# Nanobody variants against a Flavobacteriales nucleotidyl transferase domain

The binder covers a mixed surface on a polymerase nucleotidyl transferase domain-containing protein from a Flavobacteriales bacterium: a stretch of β-strand bearing acidic and aliphatic side chains, flanked by loops and by helices with exposed aromatic rings. All structures and outcomes here are computed, with each change judged from a predicted complex rather than an experiment.

Target: MGSLADILAALRRERARLFDQYGLKSMAVFGSATRDDFRPESDVDIMVEFEPGADFDYFDLLLDLQKIVQREVDLVMRTAVKPHYMEFIQKDLKYV

Starting nanobody: EVQLVESGGGLVQAGGSLRLSCVASGINFRLQSMAWYRQPPGNERDWVATIIGSYTFYADSVKGRFTVSRDNAKNTLYLQMNSLEPEDTATYYCWDDYSKIWGQGTLVTVSS

A model of the two together, with the target as the first chain:
């Protein structure tokens, strides 16, 4: 359960439900999960972007994702990240 | 609405260390793109460090001496400051990029 492939598979099984329920435009895994030093207990970084007008509870999505990947999630809203930082992060994104 | 409260500032001798805290309250989401800024006396507010998920970014002047981190369970952002120099003297502010909210600031004074 600790590999990137396992995490992506779990999220992809729930993709249709998650996108519909929360109004998602995109979802990607990034950060430590995509690096060689990722450990089974490491937090999973997930970046999401919402469709315009989506109305959701952030913590509902966070808890839903944590149940799916079976560990702590750092849920990052894409719109909260300045474009300058996206130049560095974008190369690590693995889309669901 | 978001409130950010910094703490941990004080007087320290050059070469010393301090850890600043910024506690977030009144929010319906975790703060996932956070930054530290500082305002030296009589100067503009300067960027210090940013944390986004597991990514950290630092101003050149603090690289290797300062470490930003976050405890999501406590909704708390930290700045560990080591090898402090008199030029690190400033009021330190935390900042949330999503909500565009500043904290009140905590004063750090480094004596030579």
């Amino acid at each position: 359960m600790g590999s990137l492939a396992d995490i992506l598979a779990a999220l992809r099984r729930e993709r249709a439900r998650l996108f519909d329920q929360y109004g998602l435009k995109s979802m990607a895994v990034f950060g430590s999960a995509t690096r060689d030093d990722f450990r089974p207990e490491s937090d999973v970084d997930i970046m999401v972007e919402f469709e315009p007008g989506a109305d959701f509870d952030y913590f509902d999505l966070l808890l839903d994702l944590q149940k799916i990947v079976q560990r702590e999630v750092d849920l990052v809203m894409r719109t909260a990240v300045k474009p300058h930082y996206m130049e560095f992060i974008q190369k690590d994104l693995k889309y669901v | 609405e978001v409130q950010l409260v910094e703490s941990g500032g004080g007087l320290v001798q050059a070469g010393g260390s301090l850890r600043l805290s910024c506690v977030a309250s009144g929010i319906n989401f975790r703060l996932q793109s956070m930054a530290w800024y500082r305002q030296p006396p009589g100067n503009e507010r300067d960027w210090v460090a940013t944390i986004i998920g597991s990514y950290t970014f630092y101003a050149d002047s603090v690289k290797g001496r300062f470490t930003v981190s976050r405890d999501n369970a406590k909704n708390t952002l930290y700045l560990q400051m080591n090898s402090l120099e008199p030029e690190d003297t400033a009021t330190y502010y935390c900042w949330d990029d999503y909500s565009k909210i500043w904290g009140q600031g905590t004063l750090v004074t480094v004596s030579s």

Numbering runs sequentially along each chain rather than by an antibody scheme. Initially, the binder's CDR1 lies against the target's Tyr58 helix and the strand from Val73 to Met77. CDR2 extends from the target's Asp45 to its Tyr85, Phe88 and Ile89, while CDR3 meets its Met77, Ala80 and Lys82. The starting design is the current lead until a variant displaces it.

1. G53N/S54P changes CDR2, where Gly53 grazes the target's Asp45, Asp74 and Val76, and Ser54 hydrogen-bonds to its Asp45 and Ser32 backbone. By the model, this variant is far less likely to bind and is set aside. No reliable placement emerges, so we cannot read new contacts. Proline has neither serine's hydroxyl nor a backbone NH, which could undo the link to Asp45, though the asparagine may also contribute.

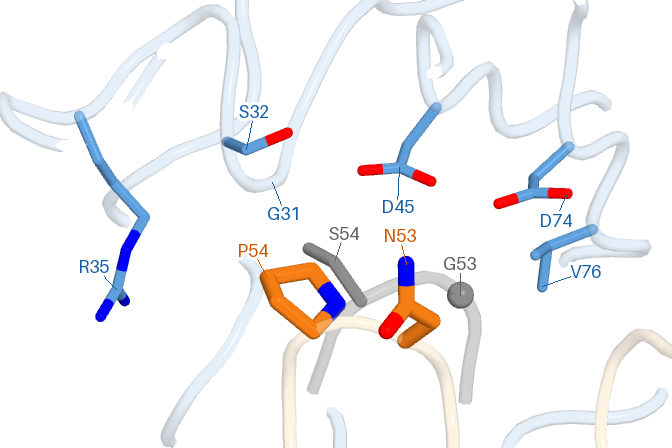
G53N/S54P near the target's Ser32, Asp45 and Asp74, with old side chains gray, new ones orange and target residues blue. The close-ups each come from a single predicted structure, whose polar contacts are dashed; some don't hold up in repeat predictions, and the text doesn't count them.

2. N28T/F29H alters CDR1: Asn28 skims the target's Tyr58 and Phe59, and Phe29 rests against that same Tyr58. The model finds the variant more likely to bind, making it the current lead. Thr28 and His29 keep their predecessors' partners. Elsewhere, the binder's Trp47 and Asp97 gain contacts, while its Arg30 and Ser54 lose hydrogen bonds to the target backbone. These shifts do not clearly explain the gain.

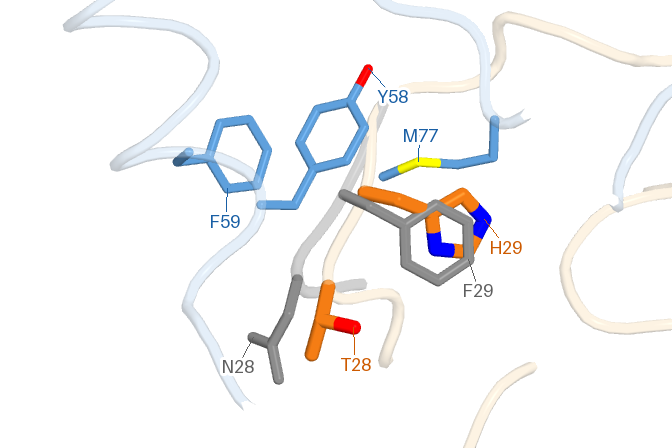
N28T/F29H beside the target's Tyr58 and Phe59.

3. Q32T/D97F replaces CDR1's Gln32, now against the target's Asp74 and Leu75, and CDR3's Asp97, against its Ala80. Binding becomes more likely in the model, and both swaps carry forward. Thr32 keeps the strand contacts and adds a hydrogen bond to the Leu75 backbone, while Phe97 lies against the target's Ala80 and Lys82. A short hydroxyl side chain plausibly suits the exposed strand backbone, and a ring can cover the hydrocarbon part of lysine. Either swap could be responsible.

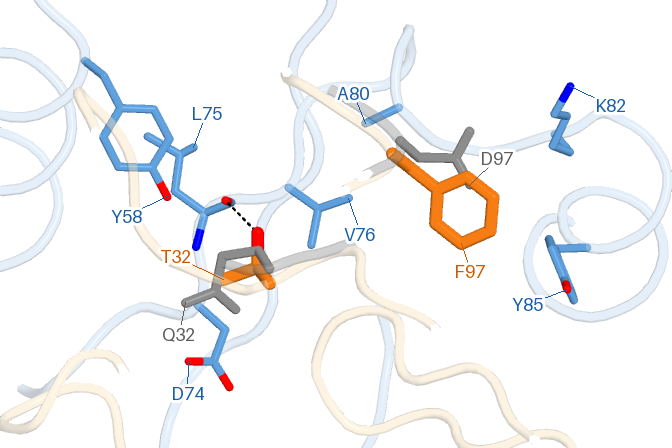
Q32T/D97F with the target's Asp74, Leu75, Ala80 and Lys82.

4. In R30Q/Y98M/S99T, the outgoing Arg30 lies along the target's Tyr58, Phe59 and Leu62. Tyr98 covers its Met77 and Ala80, and Ser99 has no lasting partner. This variant is more likely to bind, by the model, and becomes the current lead. Gln30 stays against Tyr58 and Leu62 while hydrogen-bonding to Tyr58 and to the backbone of the target's Val73 and Leu75. Met98 retains only Met77, and Thr99 remains free. Glutamine's amide can both donate and accept hydrogen bonds, so bridging helix and strand is an attractive explanation, though the swap is not tested alone.

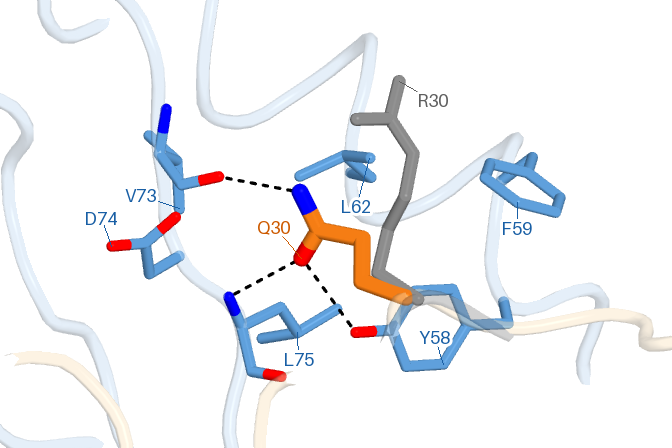
R30Q among the target's Tyr58, Leu62, Val73 and Leu75.

5. S33A/G53A changes two light contacts, Ser33 near the target's Val76 and Ala80, and Gly53 near its Asp45, Asp74 and Val76. The modelled likelihood of binding is about the same, so the lead stays. Ala53 meets the target's Phe30 and Asp45, and Ala33 only brushes Ala80, but the binder's Ser54 loses its backbone bond to Asp45. A methyl group seems to fit at 53, perhaps trading one contact for another.

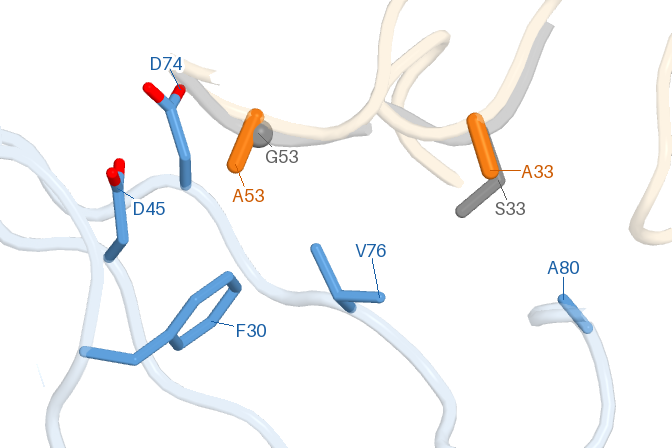
S33A/G53A near the target's Phe30, Asp45, Val76 and Ala80.

6. S33Y/G53P/M98L revisits those two lightly engaged positions and replaces Met98, which touches the target's Met77. The model rates this variant less likely to bind. Tyr33 reaches the target's Ala80, Val81 and Tyr85, with hydrogen bonds to the Ala80 and Lys82 backbone. Pro53 presses against its Asp45, Asp74 and Val76, and Leu98 keeps Met77. However, the binder's Gln30 and Ser54 lose bonds made by their own backbones, suggesting that the added bulk disturbs established contacts.

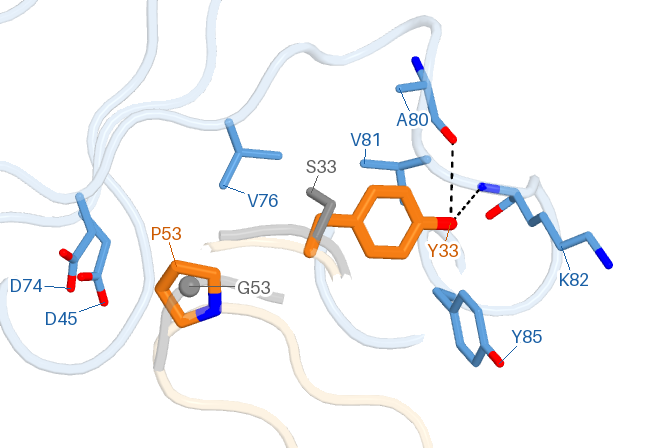
S33Y/G53P with the target's Asp45, Val76, Ala80 and Tyr85.

7. T28V/G53P/S54G replaces Thr28, at the edge of the target's Tyr58 and Phe59, along with the lightly touching Gly53 and Ser54, which again bonds to the target's Ser32 as well as Asp45. Predicted binding is less likely than for the lead. The binder shifts position, and its Gln30 loses its side-chain grip on Tyr58. Pro53 meets the target's Phe30, Asp45 and Val76, but Val28 and Gly54 hold nothing steadily. Losing the serine's bonds may let the binder slide.

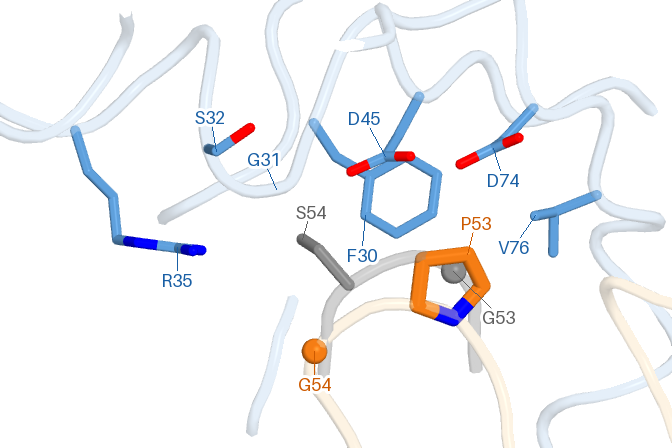
G53P/S54G near the target's Phe30, Ser32, Asp45 and Val76.

8. S33N/T50E swaps Ser33, close to the target's Ala80, and CDR2's Thr50, which touches and hydrogen-bonds to its Tyr85. By the model, the pair makes binding less likely. Asn33 bonds to the Ala80 backbone and Glu50 forms a salt bridge with the target's Lys82, but the Tyr85 hydrogen bond disappears, and the binder's Ile52 leaves the target's Val76. The new charge pair may not repay those losses.

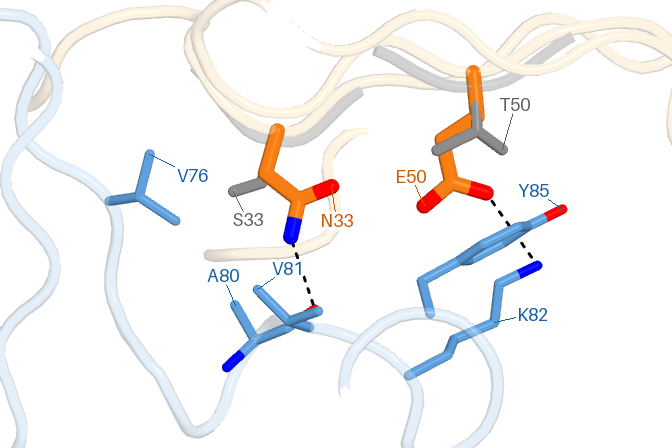
S33N/T50E beside the target's Ala80, Lys82 and Tyr85.

9. T28D/Q30V changes the peripheral Thr28, near the target's Phe59, and Gln30, which links its Tyr58 to the strand backbone. The chance of binding falls sharply in the model. Asp28 touches Phe59 and Val30 touches Tyr58 and Phe59, but all of Gln30's hydrogen bonds are gone, and the binder's His29 and Thr32 lose contacts too. Valine, short and nonpolar, probably cannot bridge helix and strand.

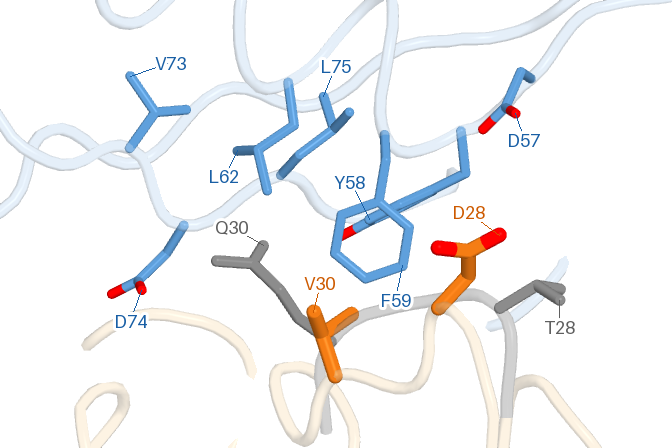
T28D/Q30V by the target's Tyr58, Phe59, Val73 and Leu75.

10. G53Y/S54G returns to the CDR2 pair that skirts the target's Val76 and bonds to its Asp45 and Ser32. This variant is much less likely to bind, according to the model, which cannot settle on a docked position. Tyrosine may crowd the strands while glycine removes a hydrogen-bonding hydroxyl, but without a trustworthy complex that remains conjecture.

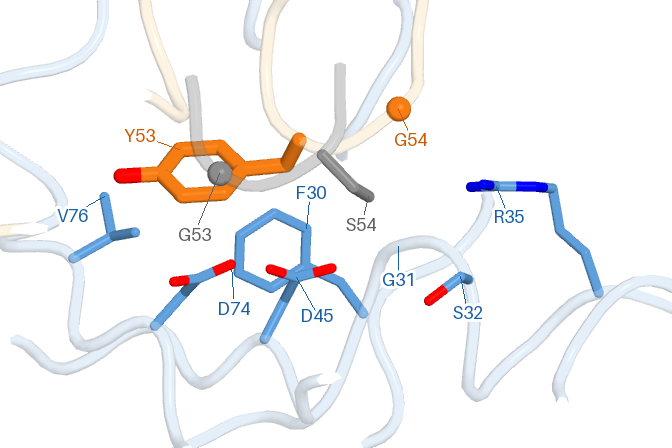
G53Y/S54G near the target's Ser32, Asp45, Asp74 and Val76.

11. Q30L/T50V replaces Gln30, bonded to the target's Tyr58, Val73 and Leu75, and Thr50, bonded to its Tyr85. The model considers binding less likely. Leu30 lies against the target's Tyr58, Phe59 and Leu62, and Val50 still touches Tyr85, but neither makes a hydrogen bond. Since both swaps roughly preserve size, polar groups appear to matter at one or both sites.

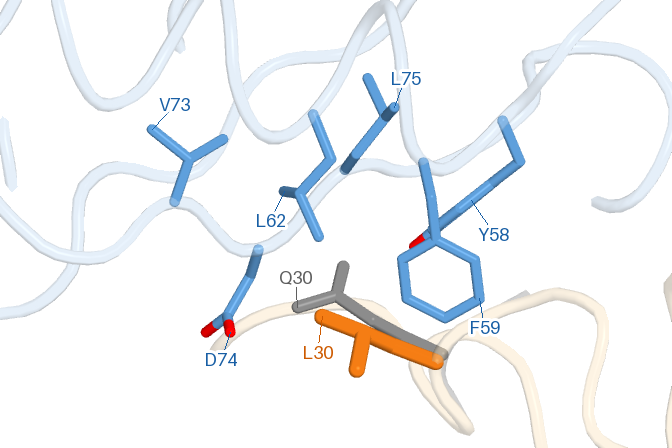
Q30L among the target's Tyr58, Phe59, Leu62 and Leu75.

12. T28N/Q30R/T32Q restores the starting residues in place of Thr28, near the target's Tyr58, and Gln30 and Thr32, both bonded to its Leu75 backbone. Compared with the current lead, the variant is less likely to bind in the model. Asn28 stays peripheral, Arg30 forms a salt bridge with the target's Glu72, and Gln32 bonds to its Asp74. These side-chain partners seem a poor exchange for the lost bonds to the strand backbone and Tyr58.

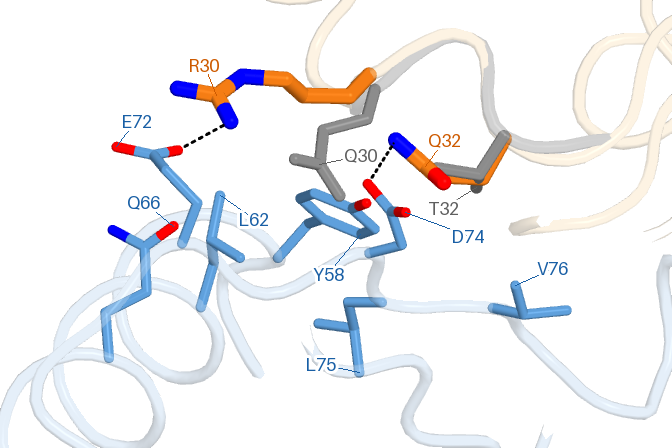
Q30R/T32Q with the target's Tyr58, Glu72, Asp74 and Leu75.

13. Q30I/T32M/I52L changes the same two strand-binding residues and CDR2's Ile52, nestled among the target's Val76, Val81, Tyr85 and Ile89. Modelled binding becomes far less likely. Ile30 and Met32 keep some surface contact but make no hydrogen bonds, and Leu52 holds only Val81 and Tyr85. The binder's framework Asn72 also releases the target's Asp74. Lost polar contacts and a poorer hydrophobic fit could both contribute.

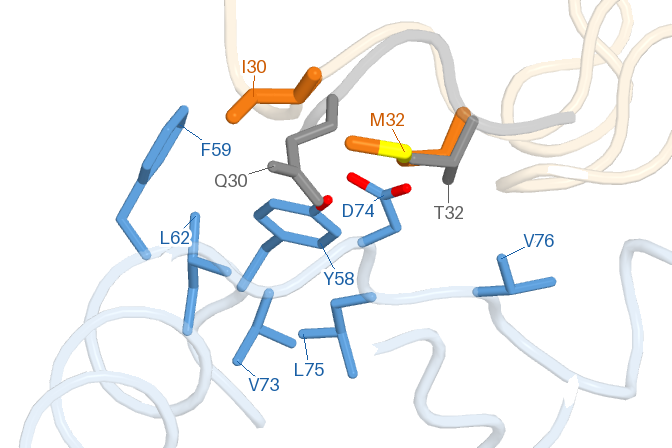
Q30I/T32M beside the target's Tyr58, Phe59, Asp74 and Leu75.

14. T32K/S54A exchanges Thr32, bonded to the target's Leu75 backbone, and Ser54, bonded to its Asp45 and Ser32. The model makes this variant much less likely to bind. Lys32 gains a salt bridge with the target's Asp74 but leaves Leu75, while Ala54 keeps only a backbone bond to Asp45. The binder's framework Arg70 already pairs with Asp74, so another positive charge may offer little in return for the lost hydroxyls.

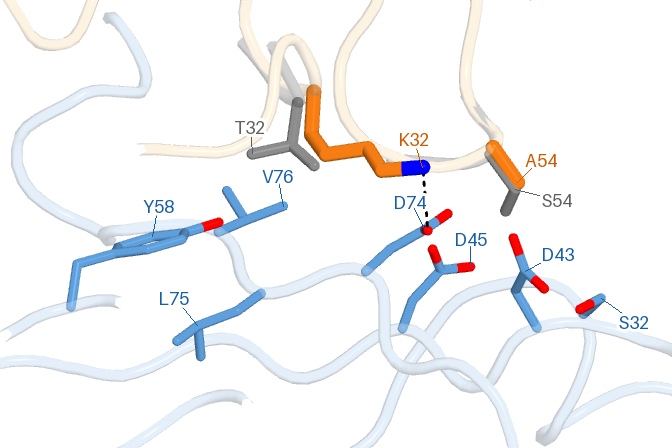
T32K/S54A near the target's Ser32, Asp45, Asp74 and Leu75.

15. Q30T/S54T puts threonine in place of Gln30, spanning the target's Tyr58 and strand, and Ser54, at its Asp45 and Ser32. The result is less likely to bind, by the model. Thr30 still bonds to Tyr58 but not to the strand, and Thr54 keeps the Asp45 bonds but loses Ser32. Polarity alone seems insufficient at 30, where glutamine's reach probably matters too.

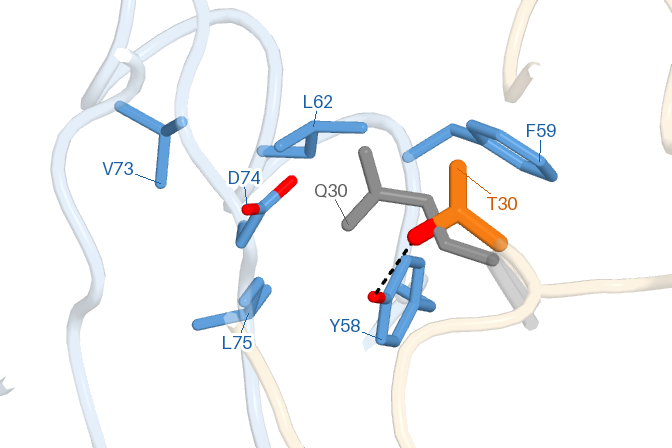
Q30T with the target's Tyr58, Phe59, Val73 and Leu75.

16. S33G/F57M replaces Ser33, lightly touching the target's Val76 and Ala80, and CDR2's Phe57, set against its Tyr85 and Phe88. Binding is far less likely in the prediction. Gly33 has no stable contact, Met57 loses Phe88, and the binder's Phe97 moves from the target's Lys82 to Tyr85. Methionine may cover the aromatic pair less well than a ring does, although glycine could also loosen CDR1.

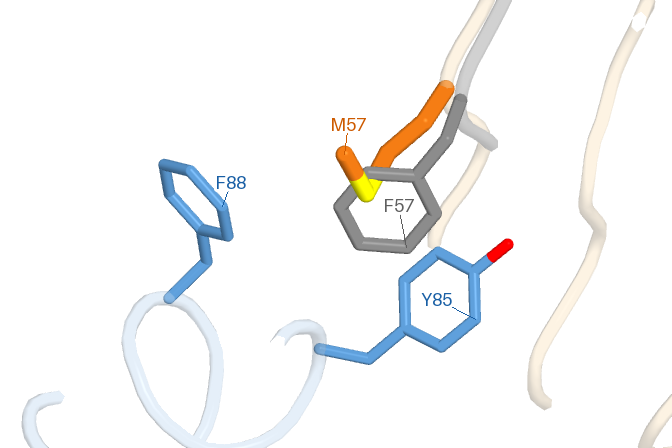
F57M beside the target's Tyr85 and Phe88.

17. T32R/Y55R swaps Thr32, on the target's Asp74 and Leu75, and CDR2's Tyr55, which lies among its Phe30, Gly31, Ile89 and Asp92 and hydrogen-bonds to that aspartate. By the model, this variant is far less likely to bind. No dependable complex is predicted. Despite the nearby acids, arginine may reproduce neither threonine's short backbone contact nor tyrosine's fit against a partly hydrophobic surface.

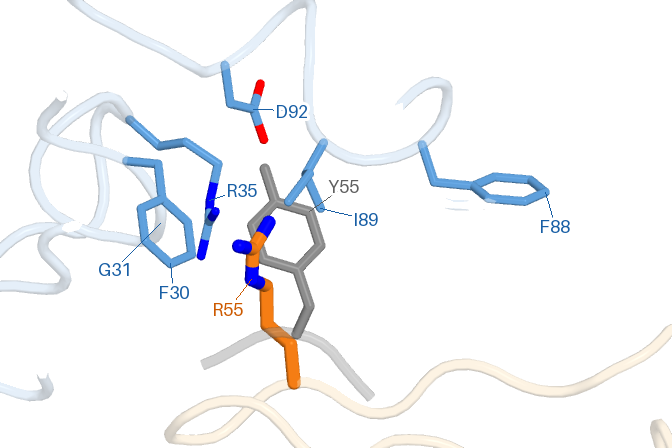
Y55R near the target's Phe30, Gly31, Ile89 and Asp92.

The best design is variant 4, which accumulates N28T/F29H/R30Q/Q32T/D97F/Y98M/S99T and is far more likely to bind than the start, by the model. Its interface is predicted with confidence.

Final nanobody: EVQLVESGGGLVQAGGSLRLSCVASGITHQLTSMAWYRQPPGNERDWVATIIGSYTFYADSVKGRFTVSRDNAKNTLYLQMNSLEPEDTATYYCWDFMTKIWGQGTLVTVSS

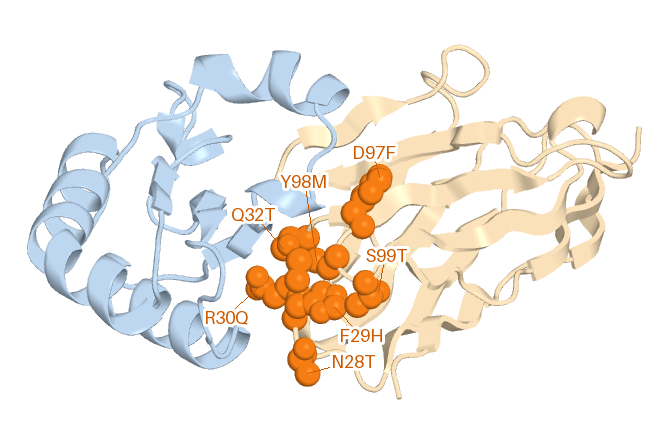
The final complex, with the target pale blue, the binder pale orange and side chains that differ from the start as orange spheres.

For this target, the predictions favor neutral hydrogen-bonding side chains along the strands and hydrophobic cover over the helices, though swaps always came in groups, so single-position preferences are inferences. In CDR1, they favor the binder's Gln30 bridging the target's Tyr58 to the Val73 and Leu75 backbone, with Thr32 also bonding to Leu75 and His29 resting on Tyr58. In CDR2, they favor small hydroxyls, Thr50 for the target's Tyr85 and Ser54 for its Asp45 and Ser32. Around these, the binder's Ile52, Tyr55 and Phe57 cover the target's hydrophobic patch of Val81, Tyr85, Phe88 and Ile89. The framework's Arg70 and Asn72, never varied, hold the target's Asp74, while CDR3's Phe97 and Met98 supply nonpolar contact with its Ala80, Lys82 and Met77.

The predictions argue against short or purely hydrophobic side chains at binder position 30, long ones at 32, and giving up Ser54 or the rings at 55 and 57. Positions 33 and 53 appear best kept small, with alanine tolerated. Variants that gained a salt bridge while losing established hydrogen bonds were consistently predicted less likely to bind.